Client: The target is a stress-response A/B barrel domain-containing protein from leotiomyceta: MAIVHIVLFKLKAALSDAEKKEFCDDMLSLKDTCIHPTQNRPYIVSSSGGVDNSPEGAQGGFTHGFVVEFASKEDRDYYVADDPVHQAFVKKNSPRFDDVRVIDYEKGVY

The starting minibinder is: QSYAELIEEIARRFSRRLSSGSRRLLRELLEILARALEEGDEEAADEFFAQMYDVIREARRERDEELARAAVEILREAWELFKEAQQ

The two are predicted to dock like this:
């Protein structure tokens, strides 16, 4: 069933508003740019995200959150380990964040 | 085999339907990658990957499927070359 991939980024405080926007646009564009190598079509089911606005103070210094959905474990595994577009995104943007946290889950599996 | 020769092999496989401007852009980026691999220049390699990601984003936004497809294939081959170079 669907895999939900949650990623939190701690973007560097020194980034300009334009740089933060570019990071977010790059991240959200993965839905359109990541193509399955044998099926030759986009395989990310959904992607959303934005800047933290939680009033509770429990964000641990993370500034932005994104939720990405895959149809299968196999698609998630490809994205994480093998997708050259995802790897290029990481290469481009890794200088822009100080930390990242990831949790993946299958809906309803506890 | 030199990285320059590998880059020429990759460039020879570009689709006939790519515009001459797109071919020139992709070849220029491949030359950056070749030099980065030959010299072990991680900063130049990072620039190559960042620019290739930007090319794919723009190609998808403009619905230039031939350029998007070519750029993804180049990235795939570039990562293989990069993994080999990291041995």
């Amino acid at each position: 069933m669907a895999i939900v991939h949650i990623v939190l980024f701690k973007l560097k405080a020194a980034l300009s508003d334009a740089e933060k926007k570019e990071f977010c646009d790059d991240m959200l564009s993965l839905k359109d740019t990541c193509i399955h190598p044998t099926q030759n079509r986009p395989y990310i089911v959904s992607s959303s995200g934005g800047v933290d606005n939680s009033p509770e103070g429990a964000q641990g210094g993370f500034t932005h959150g994104f939720v990405v959905e895959f149809a299968s474990k196999e698609d998630r595994d490809y994205y994480v380990a093998d997708d050259p577009v995802h790897q290029a995104f990481v290469k481009k943007n890794s200088p822009r964040f100080d930390d990242v946290r990831v949790i993946d889950y299958e809906k309803g599996v506890y | 085999q030199s990285y320059a020769e590998l880059i020429e092999e990759i460039a020879r496989r570009f689709s006939r339907r790519l515009s001459s401007g797109s071919r020139r852009l992709l070849r220029e980026l491949l030359e950056i990658l070749a030099r980065a691999l030959e010299e072990g220049d991680e900063e130049a390699a990072d620039e190559f990957f960042a620019q290739m990601y930007d090319v794919i984003r723009e190609a998808r936004r403009e619905r230039d499927e031939e350029l998007a497809r070519a750029a993804v294939e180049i990235l795939r081959e570039a990562w293989e070359l990069f993994k080999e170079a990291q041995q």

Consultant: All structures and outcomes here are computed predictions, not measurements.

Client: What do F49Q in binder helix 3 and L75E in helix 4 do?

Consultant: Predicted affinity falls sharply. Phe49 originally rests against target Ala88 and Lys91, and Leu75 against target Pro84, Val85 and Ala88. The candidate has no reliable placement, perhaps because polar groups suit this largely nonpolar patch poorly.

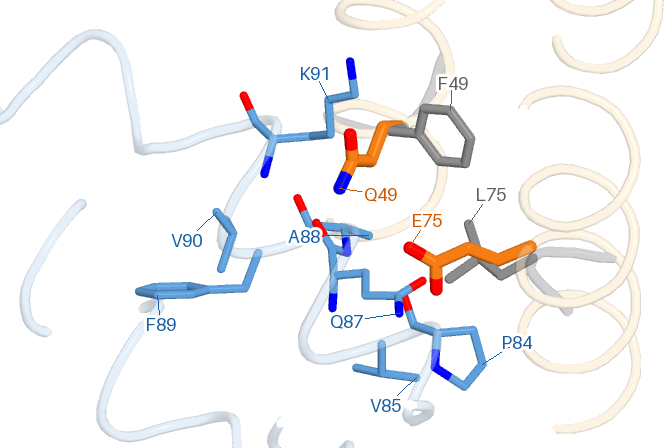
F49Q and L75E overlaid on the earlier pose near target Ala88, with old side chains gray, new ones orange and target residues blue. Here and below, any dashes link polar atoms that lie close in one sampled model; the discussion ignores those that don't recur across predictions.

Client: What about R57M and R60Y in helix 3, with W79L in helix 4?

Consultant: They score below the start. Met57 loses the salt bridge to target Asp26, Tyr60 the hydrogen bond to target Asp32's backbone, and Leu79 those to target Pro84 and Gln87.

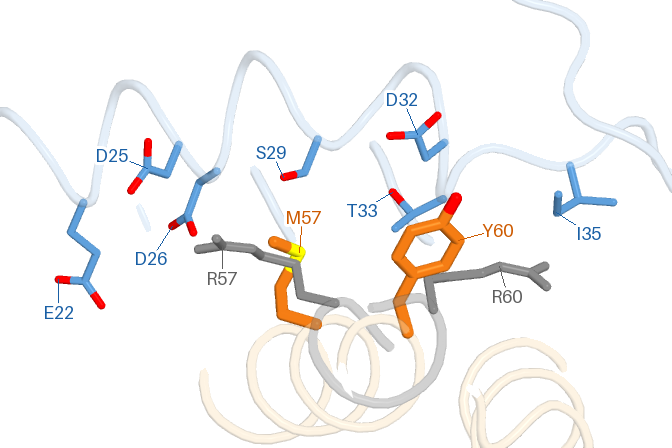
R57M and R60Y near target Asp26 and Asp32.

Client: And Y53F with D54N, in helix 3?

Consultant: Predicted affinity rises, and both carry forward. Phe53 gives up a hydrogen bond to target Asp26's backbone but stays against target Leu30, Val85, Ala88 and Phe89. Asn54 trades a salt bridge with target Lys92 for a hydrogen bond and removes a negative charge near target Glu22 and Asp26. Less repulsion may help, though neither change is isolated.

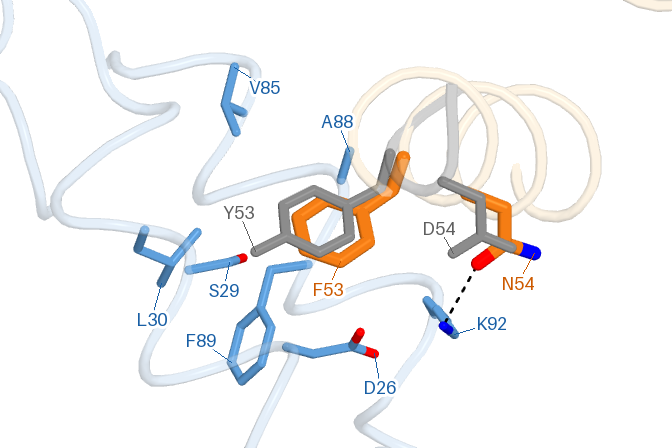
Y53F and D54N near target Asp26, Phe89 and Lys92.

Client: How do R57K and helix 4's R76E fare?

Consultant: Predicted binding is about level, and neither is kept. Lys57 still pairs with target Asp26, and Glu76 touches target Pro84 as arginine does.

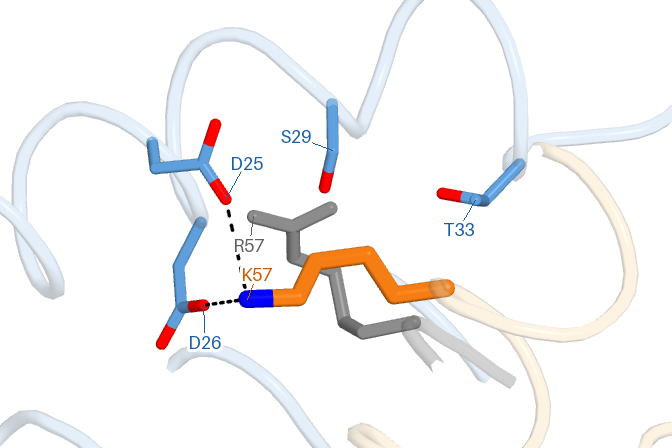
R57K near target Asp25 and Asp26.

Client: F53M with W79Y?

Consultant: That is a large predicted loss. Met53 loses contact with target Leu30 and Val85, suggesting that a ring fills this site better. Tyr79 stays against target Pro84 and Gln87 and adds a hydrogen bond to target Ala81's backbone.

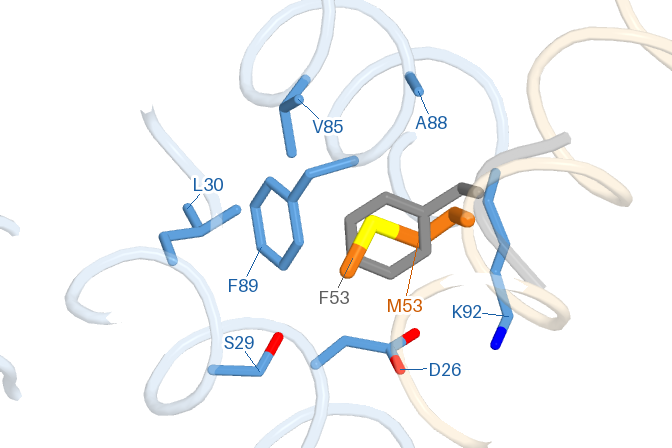
F53M near target Leu30 and Val85.

Client: What about F49E, N54W and W79L?

Consultant: Predicted binding is much weaker. Glu49 gains a salt bridge to target Lys91 but leaves target Ala88, while Trp54 loses the hydrogen bond to target Lys92. Leu79 still touches target Pro84 and Gln87.

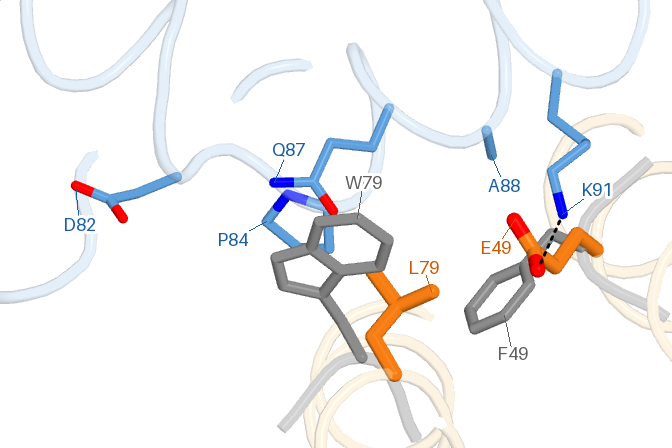
F49E and W79L near target Pro84 and Lys91.

Client: And F53E, N54Q and I56L, all in helix 3?

Consultant: Together they are predicted to be very harmful. No dependable binding position emerges, so the new contacts are unknown. Burying a charge where Phe53 meets target Leu30 and Phe89 is plausibly costly.

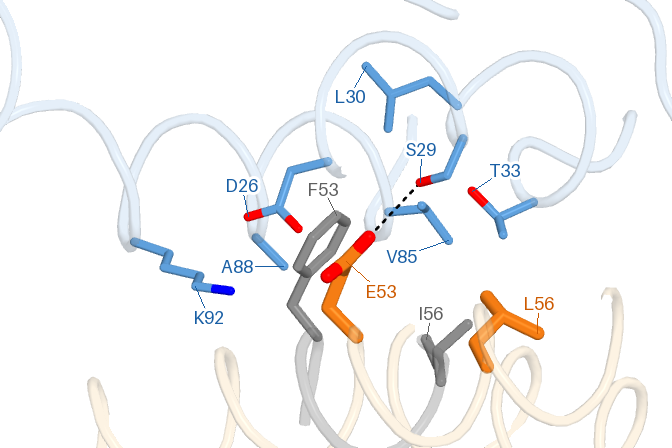
F53E and I56L near target Leu30 and Thr33.

Client: F53L, I56K and R76A?

Consultant: This candidate scores far below the best design so far. Its placement is uncertain, but it removes the Phe53 ring, puts a charge where Ile56 meets target Thr33, and shortens a side chain that reaches target Pro84.

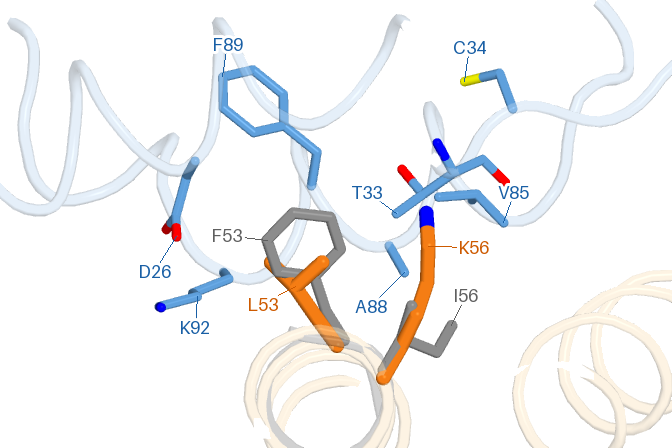
F53L and I56K overlaid on the earlier pose near target Thr33 and Phe89.

Client: What happens with F49Q, F53V and N54P?

Consultant: Predicted affinity falls steeply. The binder finds no convincing position. Two rings that meet target Ala88 are gone, and proline may distort helix 3.

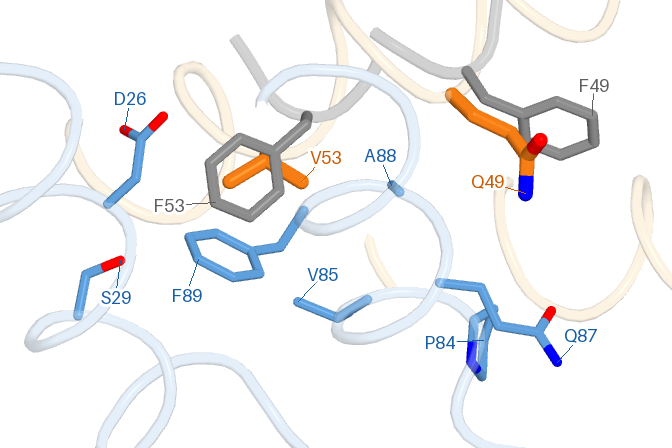
F49Q and F53V near target Ala88 and Phe89.

Client: How about I56V, with E80P and F82Y in helix 4?

Consultant: They bring a predicted gain, and all carry forward. Val56 keeps the contact with target Thr33, and position 80 has no stable target contact before or after. Tyr82 still lies against target Lys91 and adds a hydrogen bond that phenylalanine cannot offer. Binder Arg60 and Trp79 also regain bonds to the target backbone. No single change can take the credit.

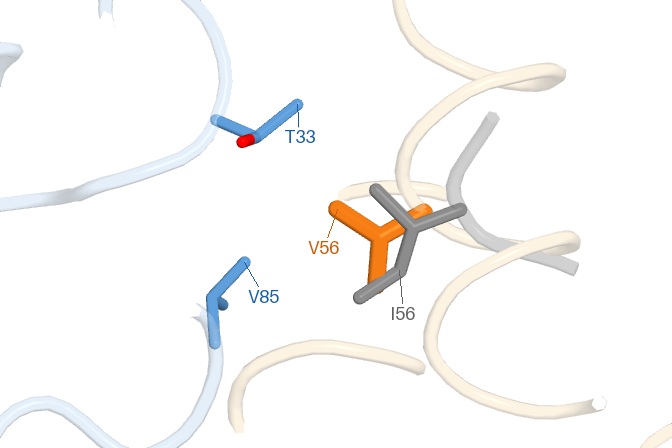
I56V near target Thr33 and Val85.

Client: F49Y, A50Y and F53Y, along helix 3?

Consultant: Predicted binding is far weaker. Tyr49 adds contact with target Ala88, while Tyr50 and Tyr53 hydrogen-bond to target Glu22 and Asp26, respectively. However, binder Arg60 and Trp79 lose their bonds to the target backbone, so the added bulk may disturb the fit.

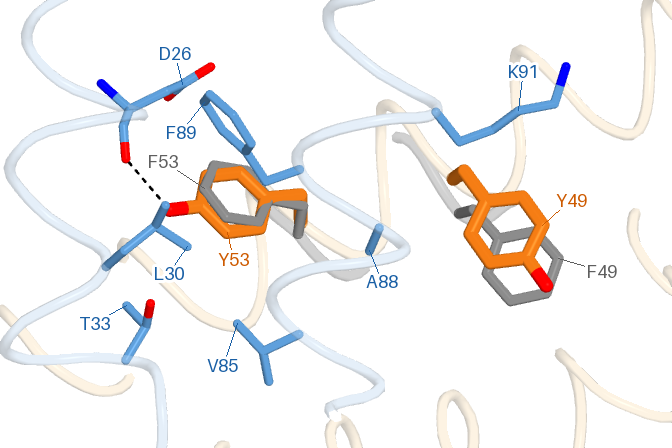
F49Y and F53Y near target Asp26 and Lys91.

Client: And F49S, F53M and V56N?

Consultant: The predicted loss is large. Ser49 leaves target Lys91, Met53 again misses target Leu30 and Val85, and Asn56 only grazes target Thr33. Reduced nonpolar packing is a likely cause.

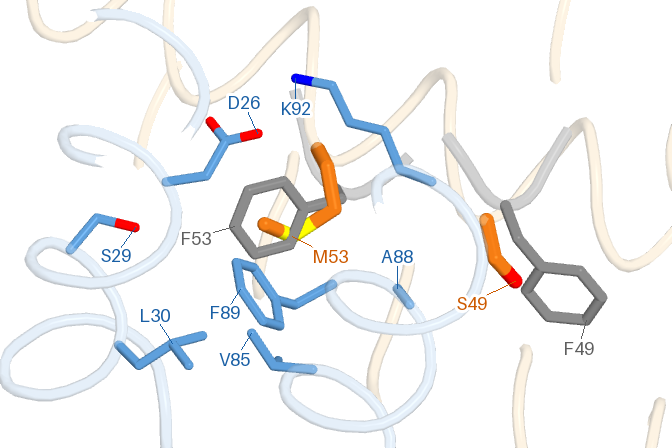
F49S and F53M near target Leu30 and Ala88.

Client: What about E42D and R60H in helix 3?

Consultant: They are predicted to be harmless, with no clear gain, and are not kept. Asp42 loses the salt bridge to target Lys91. His60 lies against target Asp32 and Thr33 without arginine's hydrogen bond, so neither lost bond seems essential.

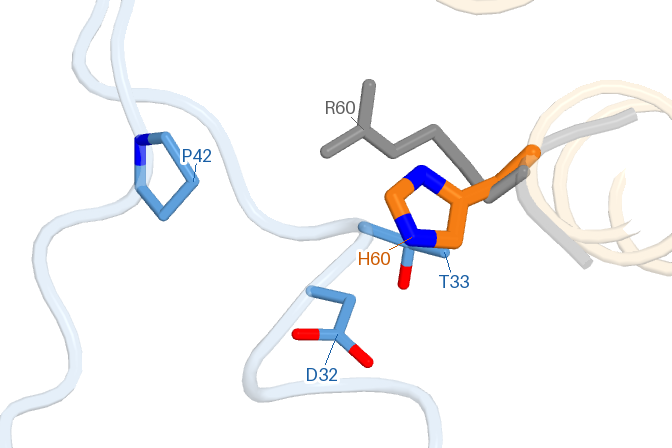
R60H near target Asp32 and Thr33.

Client: E42F, R76L and Y82Q?

Consultant: Predicted affinity falls a long way. Leu76 still meets target Pro84, but Phe42 loses the salt bridge to target Lys91, and Gln82 hardly reaches that lysine. Losing both partners together may be the problem.

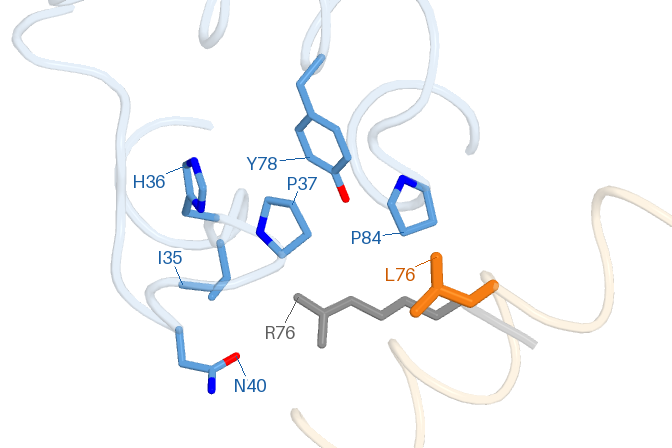
R76L near target Pro84.

Client: How do E42K and nearby A45L do?

Consultant: They are predicted to be harmful. Glu42 pairs with target Lys91 and Ala45 brushes it, whereas neither replacement holds a target contact. Since Asp42 loses the same bridge harmlessly, the positive charge or leucine's bulk may matter.

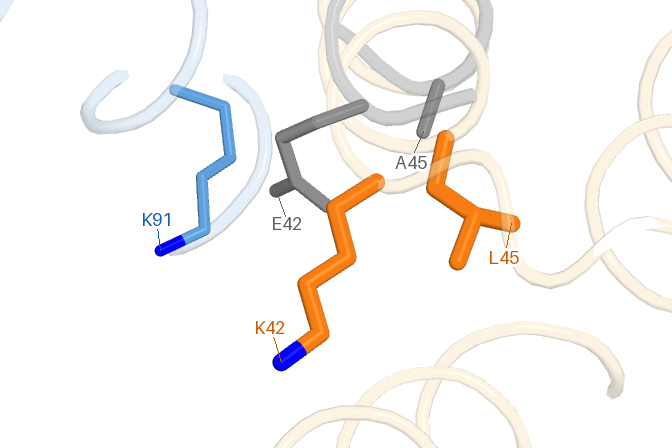
E42K and A45L near target Lys91.

Client: V56Y with R60K?

Consultant: Predicted binding is weaker. Tyr56 adds a hydrogen bond to target Thr33, but Lys60 lets go of target Asp32 and Thr33. Binder Phe53 and Val72 both lose target Val85, perhaps displaced by the new ring.

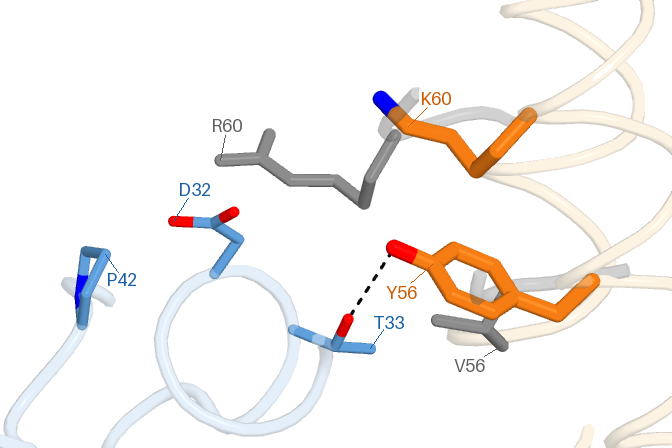
V56Y and R60K near target Asp32 and Thr33.

Client: What about L75Y, R76L and W79M in helix 4?

Consultant: They score far below the best design so far. Tyr75 hydrogen-bonds to target Gln87 but abandons target Val85 and Ala88. Leu76 keeps target Pro84, while Met79 retains none of tryptophan's contacts, probably leaving this patch poorly covered.

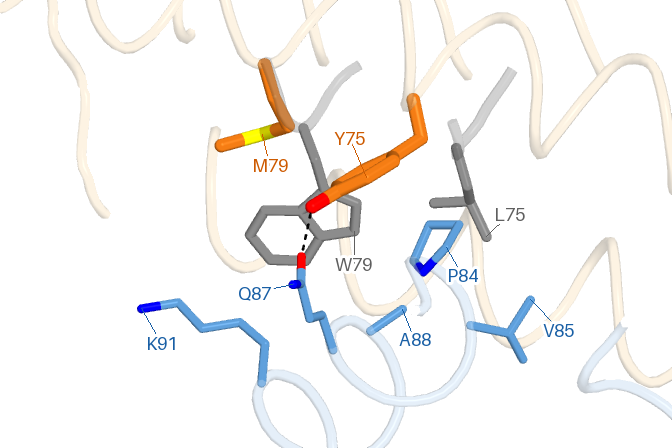
L75Y and W79M near target Pro84 and Gln87.

Client: And V56W with R57N?

Consultant: The pair gives a large predicted loss. Trp56 reaches target Val85 as well as Thr33, but the short, neutral Asn57 loses the salt bridges to target Asp25 and Asp26. That acidic patch appears to favor a long, positive side chain.

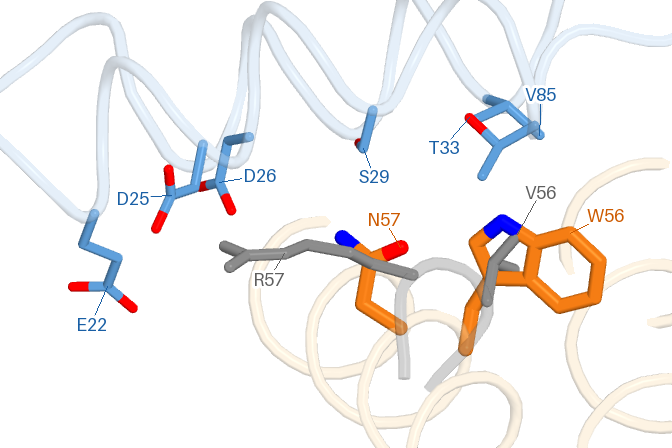
V56W and R57N near target Asp25, Asp26 and Thr33.

Client: F53L, R60S and L75M?

Consultant: Predicted affinity falls greatly. Leu53 misses target Leu30 and Val85, Ser60 scarcely reaches target Asp32 and Thr33, and Met75 keeps only target Val85. The losses may add up.

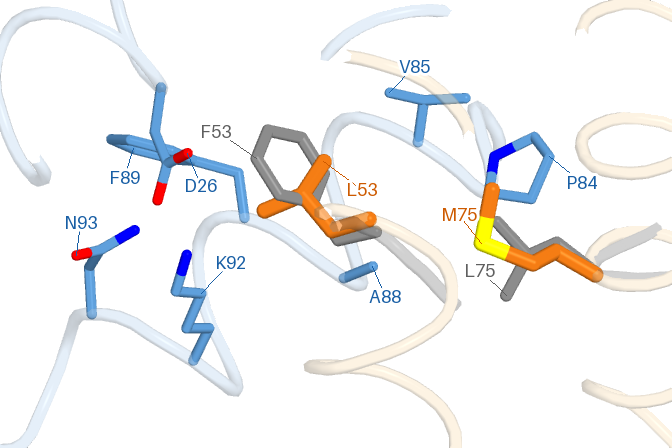
F53L and L75M near target Val85 and Phe89.

Client: Which design is best overall?

Consultant: The one carrying Y53F, D54N, I56V, E80P and F82Y, with predicted binding far stronger than the start's: QSYAELIEEIARRFSRRLSSGSRRLLRELLEILARALEEGDEEAADEFFAQMFNVVREARRERDEELARAAVEILREAWPLYKEAQQ

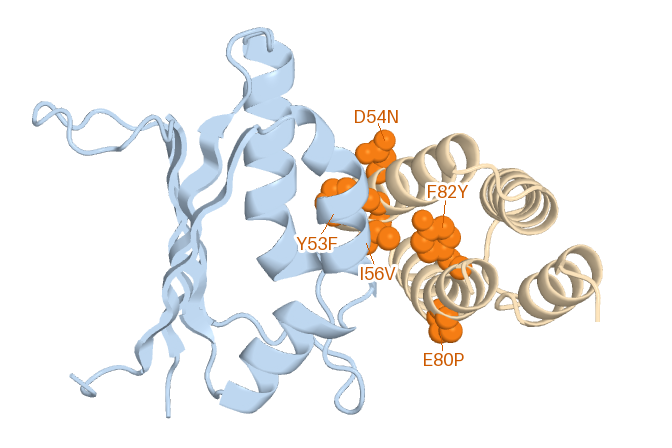
The final complex, with the target pale blue, the binder pale orange and changed side chains as orange spheres.

Client: What does this target want from a binder?

Consultant: The predictions favor a nonpolar center: Phe53 against target Leu30, Val85, Ala88 and Phe89, with Leu75 and Trp79 over target Pro84, and Phe49 against target Lys91. Around it, they favor a positive residue at binder position 57 for target Asp25 and Asp26, neutral Asn54 beside target Lys92, and compact Val56 at target Thr33. Tyr82 and an acidic residue at binder position 42 suit the area around target Lys91, while binder position 60 accepts arginine or histidine.

They disfavor replacing the central rings with smaller or charged groups, putting bulk at binder position 56, and gaining hydrogen bonds at the expense of packing. Every candidate combines changes, so these preferences for individual positions remain inferences.